# Stepwise design of a nanobody against Rotaria kinesin light chain

Target, kinesin light chain from Rotaria (possibly a single domain): MDDYSKALEFYEKTHKIYEKALPPNHPDLAIPYNNIAAVHYKMNNYSKALEFYEKSHQIFEKALPTNHPDLATSYNNIASVYNDMGDYSKALEFYEKDLEITKNVLPPNHPDLAISYNNIGLLYDDMGDYSKALKFHETALAIRKESLPPEHPAIKRSIDNIASVKQKM

Starting binder, a 119-residue nanobody: QVQLAETGGGLVQPGGARTLSCAASESISRFDVLGWYRQAPGKPRELVAEILFNGITNYGDSLKGRFTISRDNAANTVNLQMNNLAPEDTALYYCNAQRWRLKDFADYWGQGTQVTVSS

The predicted pose of the binder on its target:
């Protein structure tokens, strides 16, 4: 049995344990589904990844306020799968749902907000809209510089993303 | 805002033991990775130990067996048990937490707690 198959078995067993131990709408019931989805994503099984991310998202929607950061994370992950599938229209739709929550709920220098901007920048880069990609990556870098040490890997990633986009312009 | 606060540092004799504790302002179950790093004077920061959301642990080279990372969900802490301490273990020890998204991640750091092993 390969490592991904063992991971799937483990998370499926974990889900059964959580179902017995937790109330029906407890947000922790979404965790095994989120983990199963991530394994399928790493295997390039994008349809399966979406199926399990959507199951996780439905639990979060029932269990959490509509502006909760875990819903934003869920939207961001769904958008990222659509981006890698080449469905840029759907990817943008779900990144905008993520950003709507993170902009309205989180401080302007919050690291999750920088992630939202970074990932929209990656989407526009993949779409070939380098002007928008640059704008979003520069916004992510500005947030990270406000809250992180200069040598932080996230700052380096933003700088590298900006340089990569500029070379394509 | 996620805040991490380290405790348990101080002066220890060679061969001694010490437990470091890191309290988080949010539930530790919401992080994908929790870990301890250290930085000795004049050296880069290095991984000591980490524990993933699924319980898998990883240790820096030569530290497994002497150091043990664990979670205490009731106390909402991630702990580092350090045994058989030597002067080369003198360092500033940092708590780290990571929250993953598919294409990026956020990580959070404590201010650090000093462990000094006398010579």
């Amino acid at each position: 049995m390969d490592d991904y198959s063992k991971a799937l078995e483990f998370y499926e067993k974990t889900h059964k344990i959580y179902e017995k131990a937790l109330p029906p709408n407890h947000p922790d019931l979404a965790i095994p589904y989120n983990n199963i989805a991530a394994v399928h994503y790493k295997m390039n099984n994008y349809s399966k990844a979406l199926e399990f991310y959507e199951k996780s998202h439905q639990i979060f929607e029932k269990a959490l306020p509509t502006n909760h950061p875990d819903l934003a994370t869920s939207y961001n992950n769904i958008a990222s799968v659509y981006n890698d599938m080449g469905d840029y229209s759907k990817a943008l739709e779900f990144y905008e749902k993520d950003l709507e929550i993170t902009k309205n709920v989180l401080p302007p220098n919050h690291p999750d907000l920088a992630i939202s901007y970074n990932n929209i920048g990656l989407l526009y880069d993949d779409m070939g809209d380098y002007s928008k990609a640059l704008k979003f990556h520069e916004t992510a870098l500005a947030i990270r510089k406000e809250s992180l040490p200069p040598e932080h890997p996230a700052i380096k990633r933003s700088i590298d993303n900006i340089a990569s986009v500029k070379q394509k312009m | 805002q996620v805040q991490l606060a380290e405790t348990g540092g101080g002066l220890v004799q060679p061969g001694g033991a010490r437990t470091l504790s890191c309290a988080a302002s949010e539930s530790i179950s919401r992080f994908d990775v929790l870990g301890w790093y250290r930085q000795a004077p004049g050296k880069p920061r290095e991984l000591v130990a980490e524990i993933l959301f699924n319980g898998i642990t990883n240790y820096g080279d030569s530290l497994k067996g002497r150091f043990t990372i664990s979670r205490d969900n009731a106390a909402n802490t991630v702990n580092l048990q350090m045994n058989n301490l030597a002067p080369e273990d003198t360092a500033l020890y940092y708590c780290n937490a990571q929250r993953w998204r598919l294409k990026d991640f956020a990580d959070y750091w404590g201010q650090g707690t000093q462990v000094t092993v006398s010579s």

The site is almost entirely helical. On the target it includes aromatic and aliphatic residues (Tyr4, Tyr11, Ile31, Val39, Tyr41, Ile115), several asparagines (Asn35, Asn76, Asn77, Asn118, Asn119), acidic groups (Asp84, Asp98, Asp112) and basic ones (Arg144, Arg157).

All structures and binding effects described here are model predictions, not experimental findings. Numbering is sequential along each chain and follows no antibody scheme. Swaps are always made in the binder, on the current lead. This is initially the starting nanobody, which has no reliable placement on the target.

## 1. Arg101Tyr and Leu102Tyr

Carrying Arg101Tyr and Leu102Tyr, the binder is predicted to attach less firmly. Two neighbouring CDR3 residues, one charged and one aliphatic, become bulky aromatics. Neither version docks convincingly, so contacts cannot explain the decline, and the starting nanobody remains the current lead.

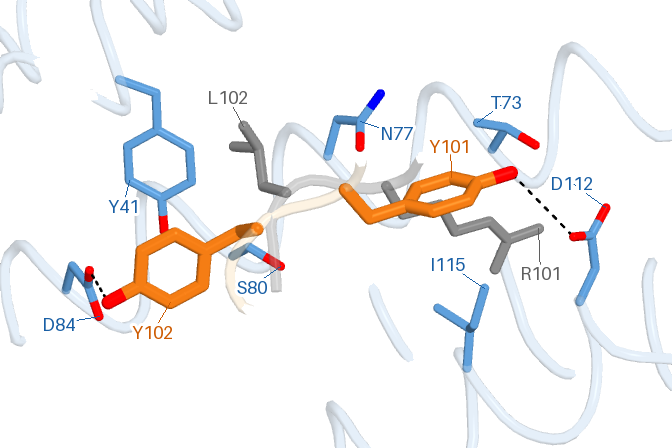
Arg101Tyr and Leu102Tyr, with old side chains in gray, new ones in orange, and target residues including Tyr41, Asn77 and Asp112 in blue. Dashes in these pictures mark polar contacts in a single prediction; the discussion ignores those that don't recur across predictions.

## 2. Arg99Glu and Asp104Ala

Arg99Glu with Asp104Ala, compared with the current lead, is predicted to reduce affinity. One CDR3 charge is reversed and another removed. There is still no trustworthy interface from which to read a cause, and both swaps are dropped.

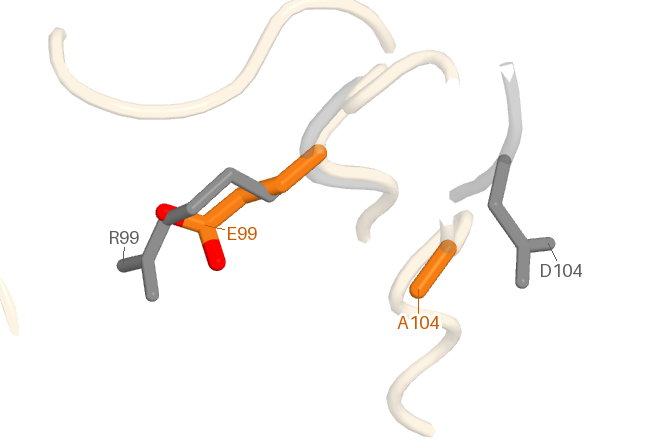
Asp104Ala and Arg99Glu, with the old binder laid onto the new pose and no target residue near enough to draw.

## 3. Arg30Lys, Asn54Tyr and Ile56Val

With Arg30Lys, Asn54Tyr and Ile56Val in place, predicted binding rises sharply, and the nanobody now adopts a well-defined pose. In CDR2, Tyr54 rests against target Tyr4, Ala7, Tyr11 and Val39 and makes a backbone hydrogen bond with Tyr11, while Val56 touches target Asp3. Lys30, in CDR1, has no consistent partner.

An aromatic ring plausibly suits this largely nonpolar patch better than a small polar amide, although the three swaps are not tested apart. All are carried forward in the new lead.

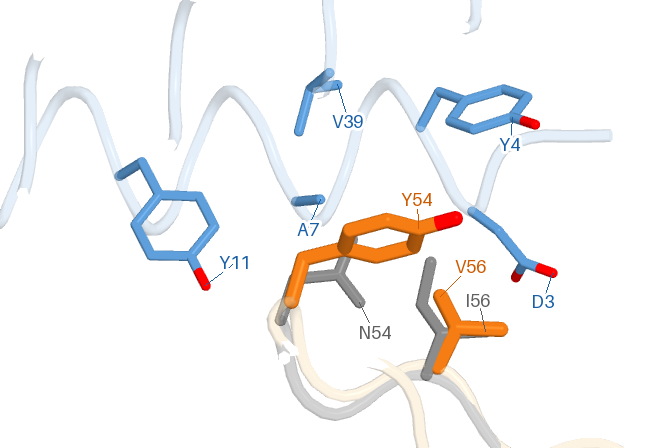
Asn54Tyr and Ile56Val beside target Asp3, Tyr4, Ala7, Tyr11 and Val39, with the old binder laid onto the new pose.

## 4. Arg101Lys and Lys103Ser

The computed verdict on Arg101Lys and Lys103Ser is greatly reduced binding. In the current lead, Arg101 forms salt bridges with target Asp98 and Asp112, a hydrogen bond with Ser116 and a backbone bond with Asn119, and lies against Thr73, Asn76 and Ile115. Binder Lys103 pairs with target Asp84 and contacts Ser80 and Leu122.

The variant has no settled pose and is discarded. Lysine keeps the charge at 101 but lacks arginine's broad, multi-donor guanidinium group, and serine removes the charge at 103. Either loss could be responsible.

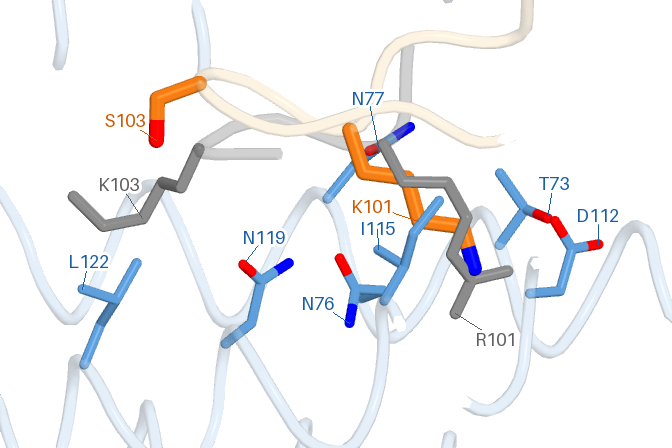
Arg101Lys and Lys103Ser among target residues including Thr73, Asp112, Asn119 and Leu122.

## 5. Val56Trp and Arg101Gln

Carrying Val56Trp and Arg101Gln, the binder is expected to attach far less firmly. Glutamine cannot replace the salt bridges to target Asp98 and Asp112, and tryptophan adds considerable bulk where valine meets target Asp3. The model no longer places the binder reliably, leaving each swap's share unknown. The lead is unchanged.

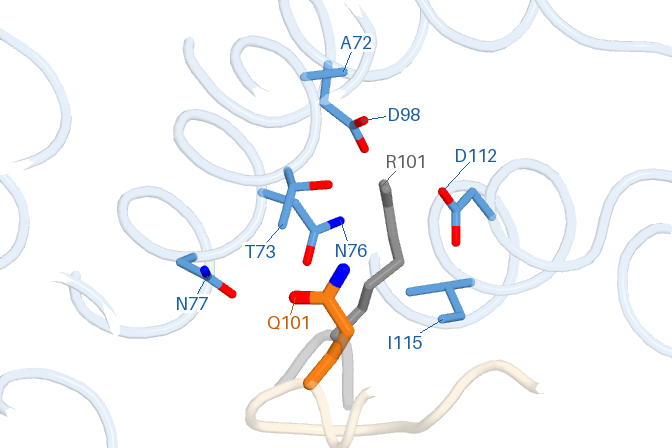
Arg101Gln near target Thr73, Asn76, Asp98 and Asp112.

## 6. Lys103Ser and Phe105Leu

Relative to the current lead, Lys103Ser with Phe105Leu is predicted to reduce affinity severely. Serine gives up the charge that pairs with target Asp84. Leucine replaces a residue that leans on target Arg157 and shares a backbone hydrogen bond with it.

Docking becomes uncertain even with binder Arg101 intact, suggesting that other CDR3 side chains also matter. Neither swap is kept.

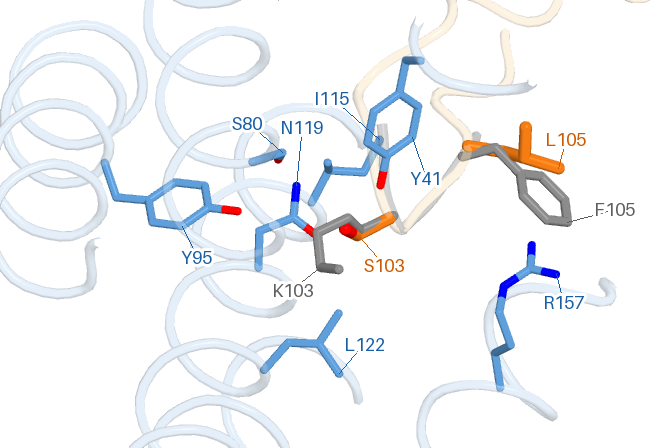
Lys103Ser and Phe105Leu with target Ser80, Asn119, Leu122 and Arg157.

## 7. Val56Lys and Arg101His

With Val56Lys and Arg101His in place, modelled binding falls. The pose survives: Lys56 forms a salt bridge with target Asp3, and binder Lys103 gains contact with target Asn83. His101, however, only touches target Thr73 and Ile115, without arginine's salt bridges or hydrogen bonds. In CDR2, Phe53 loses its packing against target Ala38, and Tyr54 its packing against target Tyr11.

The new charge pair apparently fails to offset these losses, and the current lead stands.

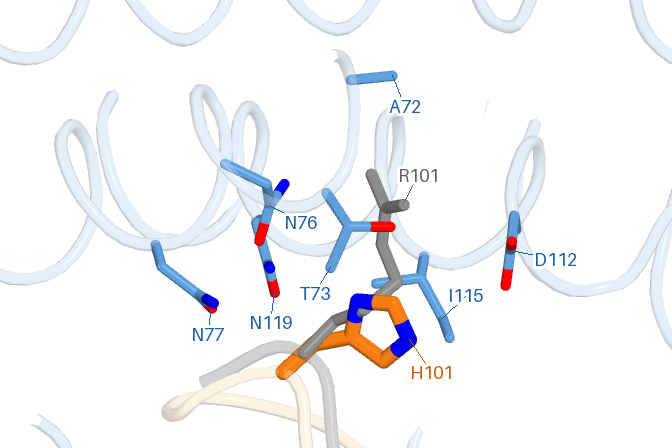
Arg101His beside target Thr73, Asn76, Asp112 and Ile115.

## 8. Arg101Gly, Phe105Leu and Ala106Arg

The predicted verdict on Arg101Gly, Phe105Leu and Ala106Arg is much weaker binding. Glycine deletes the side chain that reaches target Asp98 and Asp112 and may loosen CDR3. The ring beside target Arg157 also disappears, and a long cation replaces the methyl group against target Pro111. No dependable pose remains to separate these effects, and the design is set aside.

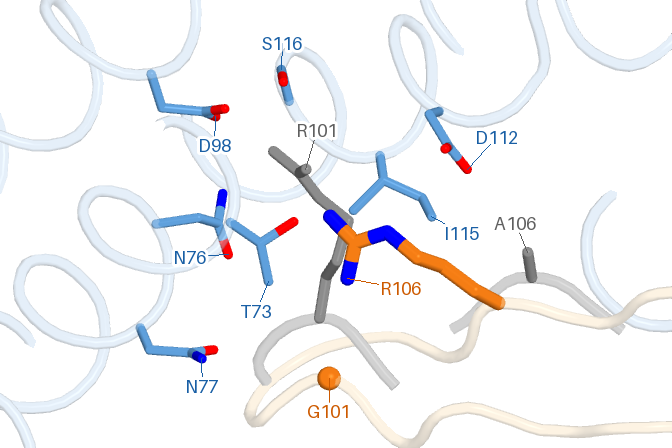
Arg101Gly and Ala106Arg with target Thr73, Asp98, Asp112 and Ser116.

## 9. Phe53Ile, Tyr54Met and Arg101His

Carrying Phe53Ile, Tyr54Met and Arg101His, the binder is predicted to hold the target far less firmly. In the current lead, Phe53 covers target Tyr11, Asn35, Ala38 and Val39, sharing a patch with binder Tyr54. The variant lacks both rings and has no clear placement.

Because His101 is compatible with a defined pose in design 7, losing the aromatics probably adds to the damage. None of the swaps is retained.

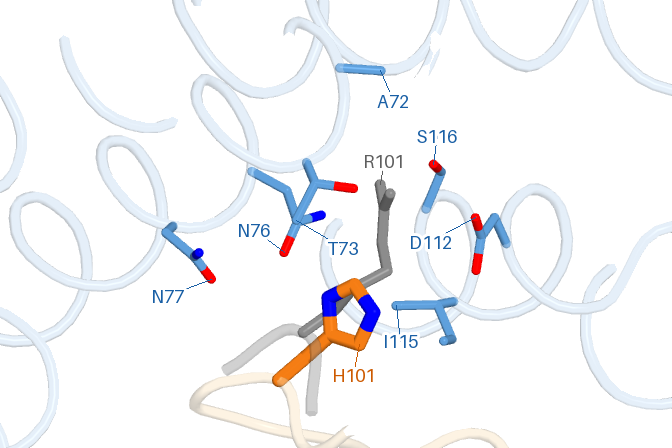
Arg101His near target Thr73, Asp112, Ile115 and Ser116.

## 10. Ser29Glu and Arg99His

Ser29Glu with Arg99His, compared with the current lead, is predicted to enhance affinity. Neither original residue engages the target steadily. Glu29, in CDR1, now hydrogen-bonds to target Tyr18, lies against Ile31 and makes a backbone bond with Asn35. His99, in CDR3, only grazes target Thr73 and Asp112.

Binder Lys30 and Trp100 also gain contact with target Ile31, and binder Phe53 with target Lys42, while binder Tyr54 parts from target Ala7 and Tyr11. Glutamate's longer reach may draw CDR1 into the interface, though His99 could contribute too. Both swaps enter the new lead.

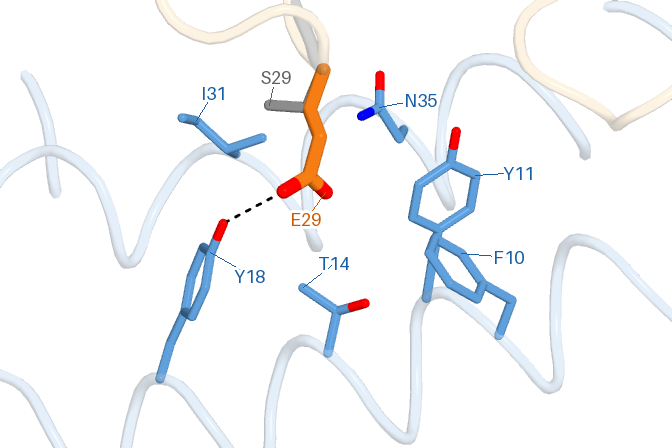
Ser29Glu beside target Tyr18, Ile31 and Asn35, with the old binder laid onto the new pose.

## 11. Tyr54Phe and Asp104Asn

With Tyr54Phe and Asp104Asn in place, computed binding falls steeply. In the current lead, Asp104 forms salt bridges with target Arg144 and Arg157, hydrogen-bonds to Asn118 and touches Ile115. Binder Tyr54 sits against target Tyr4 and Lys42.

Both swaps nearly preserve shape, yet the pose becomes unreliable. Neutralizing an acid that faces two arginines is the likelier cause, but the missing tyrosine hydroxyl cannot be excluded. The lead does not change.

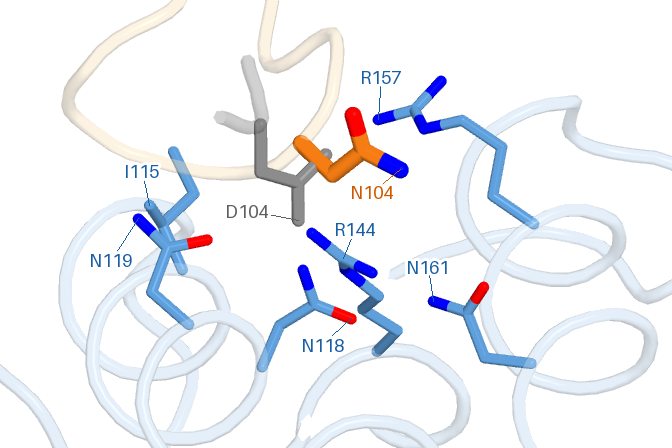
Asp104Asn near target Asn118, Arg144 and Arg157, with the variant laid onto the earlier design's pose.

## 12. Phe53Trp and Arg101Asn

The modelled verdict on Phe53Trp and Arg101Asn is sharply reduced binding. Tryptophan may crowd the space that phenylalanine occupies against target Tyr11, Ala38, Val39 and Lys42. Asparagine, short and neutral, is poorly suited to linking target Asp98 and Asp112. The variant finds no convincing pose, and both swaps are rejected.

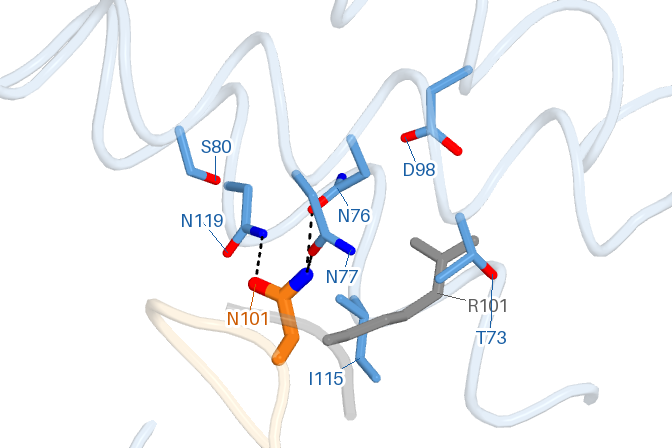
Arg101Asn among target Thr73, Asn76, Asp98 and Ile115.

## 13. Leu102Ile and Phe105Tyr

Carrying Leu102Ile and Phe105Tyr, the binder is expected to attach more firmly. Ile102 preserves leucine's packing with target Tyr41, Tyr53, Asn77 and Ser80, and its backbone hydrogen bonds to Asn76, Asn77 and Asn119. Binder Tyr105 keeps the existing contacts with target Arg157 and adds a hydrogen bond to it.

Nearby, binder Lys103 gains packing and Asp104 a backbone bond with target Asn119, while binder Arg101 loses a hydrogen bond to target Thr73. The added hydroxyl may help, as may a backbone steadied by β-branched isoleucine. The pair is carried forward.

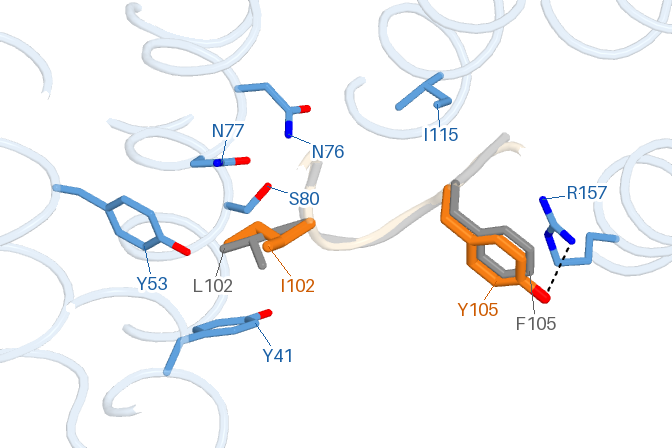
Leu102Ile and Phe105Tyr with target Tyr41, Tyr53, Asn77 and Arg157.

## 14. Tyr54Phe and Asp104Ser

Against the current lead, Tyr54Phe with Asp104Ser is predicted to lower affinity greatly. Serine cannot form salt bridges with target Arg144 and Arg157, and phenylalanine removes the hydroxyl from the ring beside target Tyr4 and Lys42. As in design 11, the defined pose is lost. This again points to the charge at 104, but since both designs contain Tyr54Phe, neither isolates it. The lead is retained.

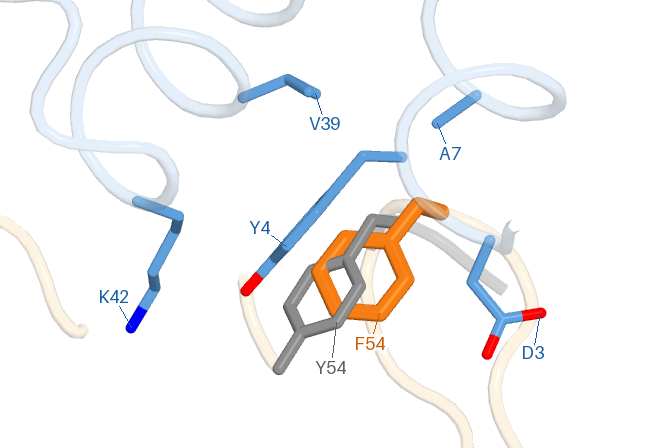
Tyr54Phe beside target Tyr4, Val39 and Lys42, with the variant laid onto the earlier design's pose.

## 15. Ile102Phe and Tyr108His

With Ile102Phe and Tyr108His in place, predicted binding drops by a wide margin. Phe102 contacts target Tyr41, Ser80 and Asn119 but lacks the backbone hydrogen bonds to the target's asparagines. His108 does not maintain tyrosine's contact with target Pro111. In CDR1, Glu29 loses its bonds to target Tyr18 and Asn35, and Lys30 separates from target Ile31.

The larger ring at 102 may lift CDR3 and shift the whole nanobody, although the swap at 108 could share the blame. Neither is kept.

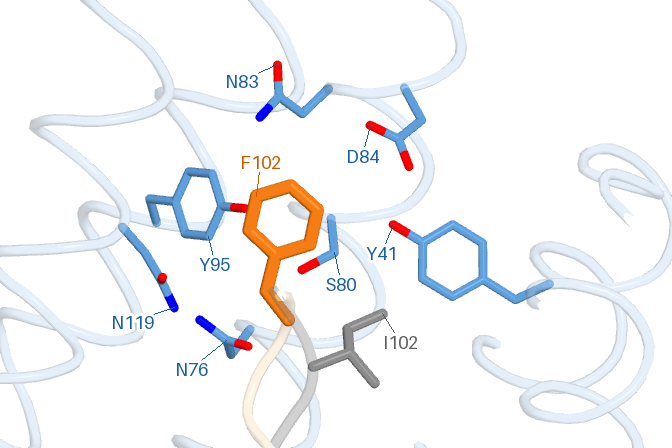
Ile102Phe among target Tyr41, Asn76, Ser80 and Asn119.

## The final design and what the target favors

Design 13 is the best overall and is predicted to bind far better than the start. It carries Ser29Glu, Arg30Lys, Asn54Tyr, Ile56Val, Arg99His, Leu102Ile and Phe105Tyr.

Final sequence: QVQLAETGGGLVQPGGARTLSCAASESIEKFDVLGWYRQAPGKPRELVAEILFYGVTNYGDSLKGRFTISRDNAANTVNLQMNNLAPEDTALYYCNAQHWRIKDYADYWGQGTQVTVSS

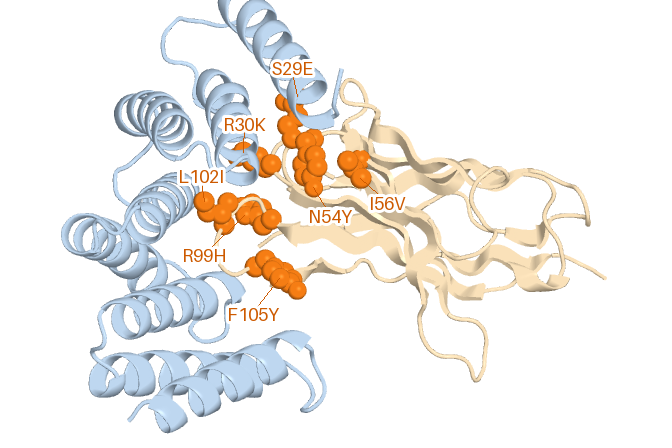
The final complex, with the target in pale blue, the binder in pale orange and side chains that differ from the start as orange spheres.

The predictions favor a CDR3 that matches the target's charges: arginine at 101 for Asp98 and Asp112, lysine at 103 for Asp84, and aspartate at 104 for Arg144 and Arg157. They also favor a branched aliphatic residue at 102, whose backbone can meet the target's asparagines, and tyrosine at 105 against target Arg157. Binder Trp100 covers target Ile31, Asn34 and Phe60, while binder Ala106 and Tyr108 rest on target Pro111.

Outside CDR3, the preferred design places Phe53 and Tyr54 on the target's N-terminal helices, Glu29 at target Tyr18, and Lys30 at target Asp70. Since swaps are always tested in groups, each preference is an inference. With that caveat, the predictions argue against replacing binder Arg101, neutralizing 103 or 104, putting an aromatic ring at 102, or removing the rings at 53, 54 and 105.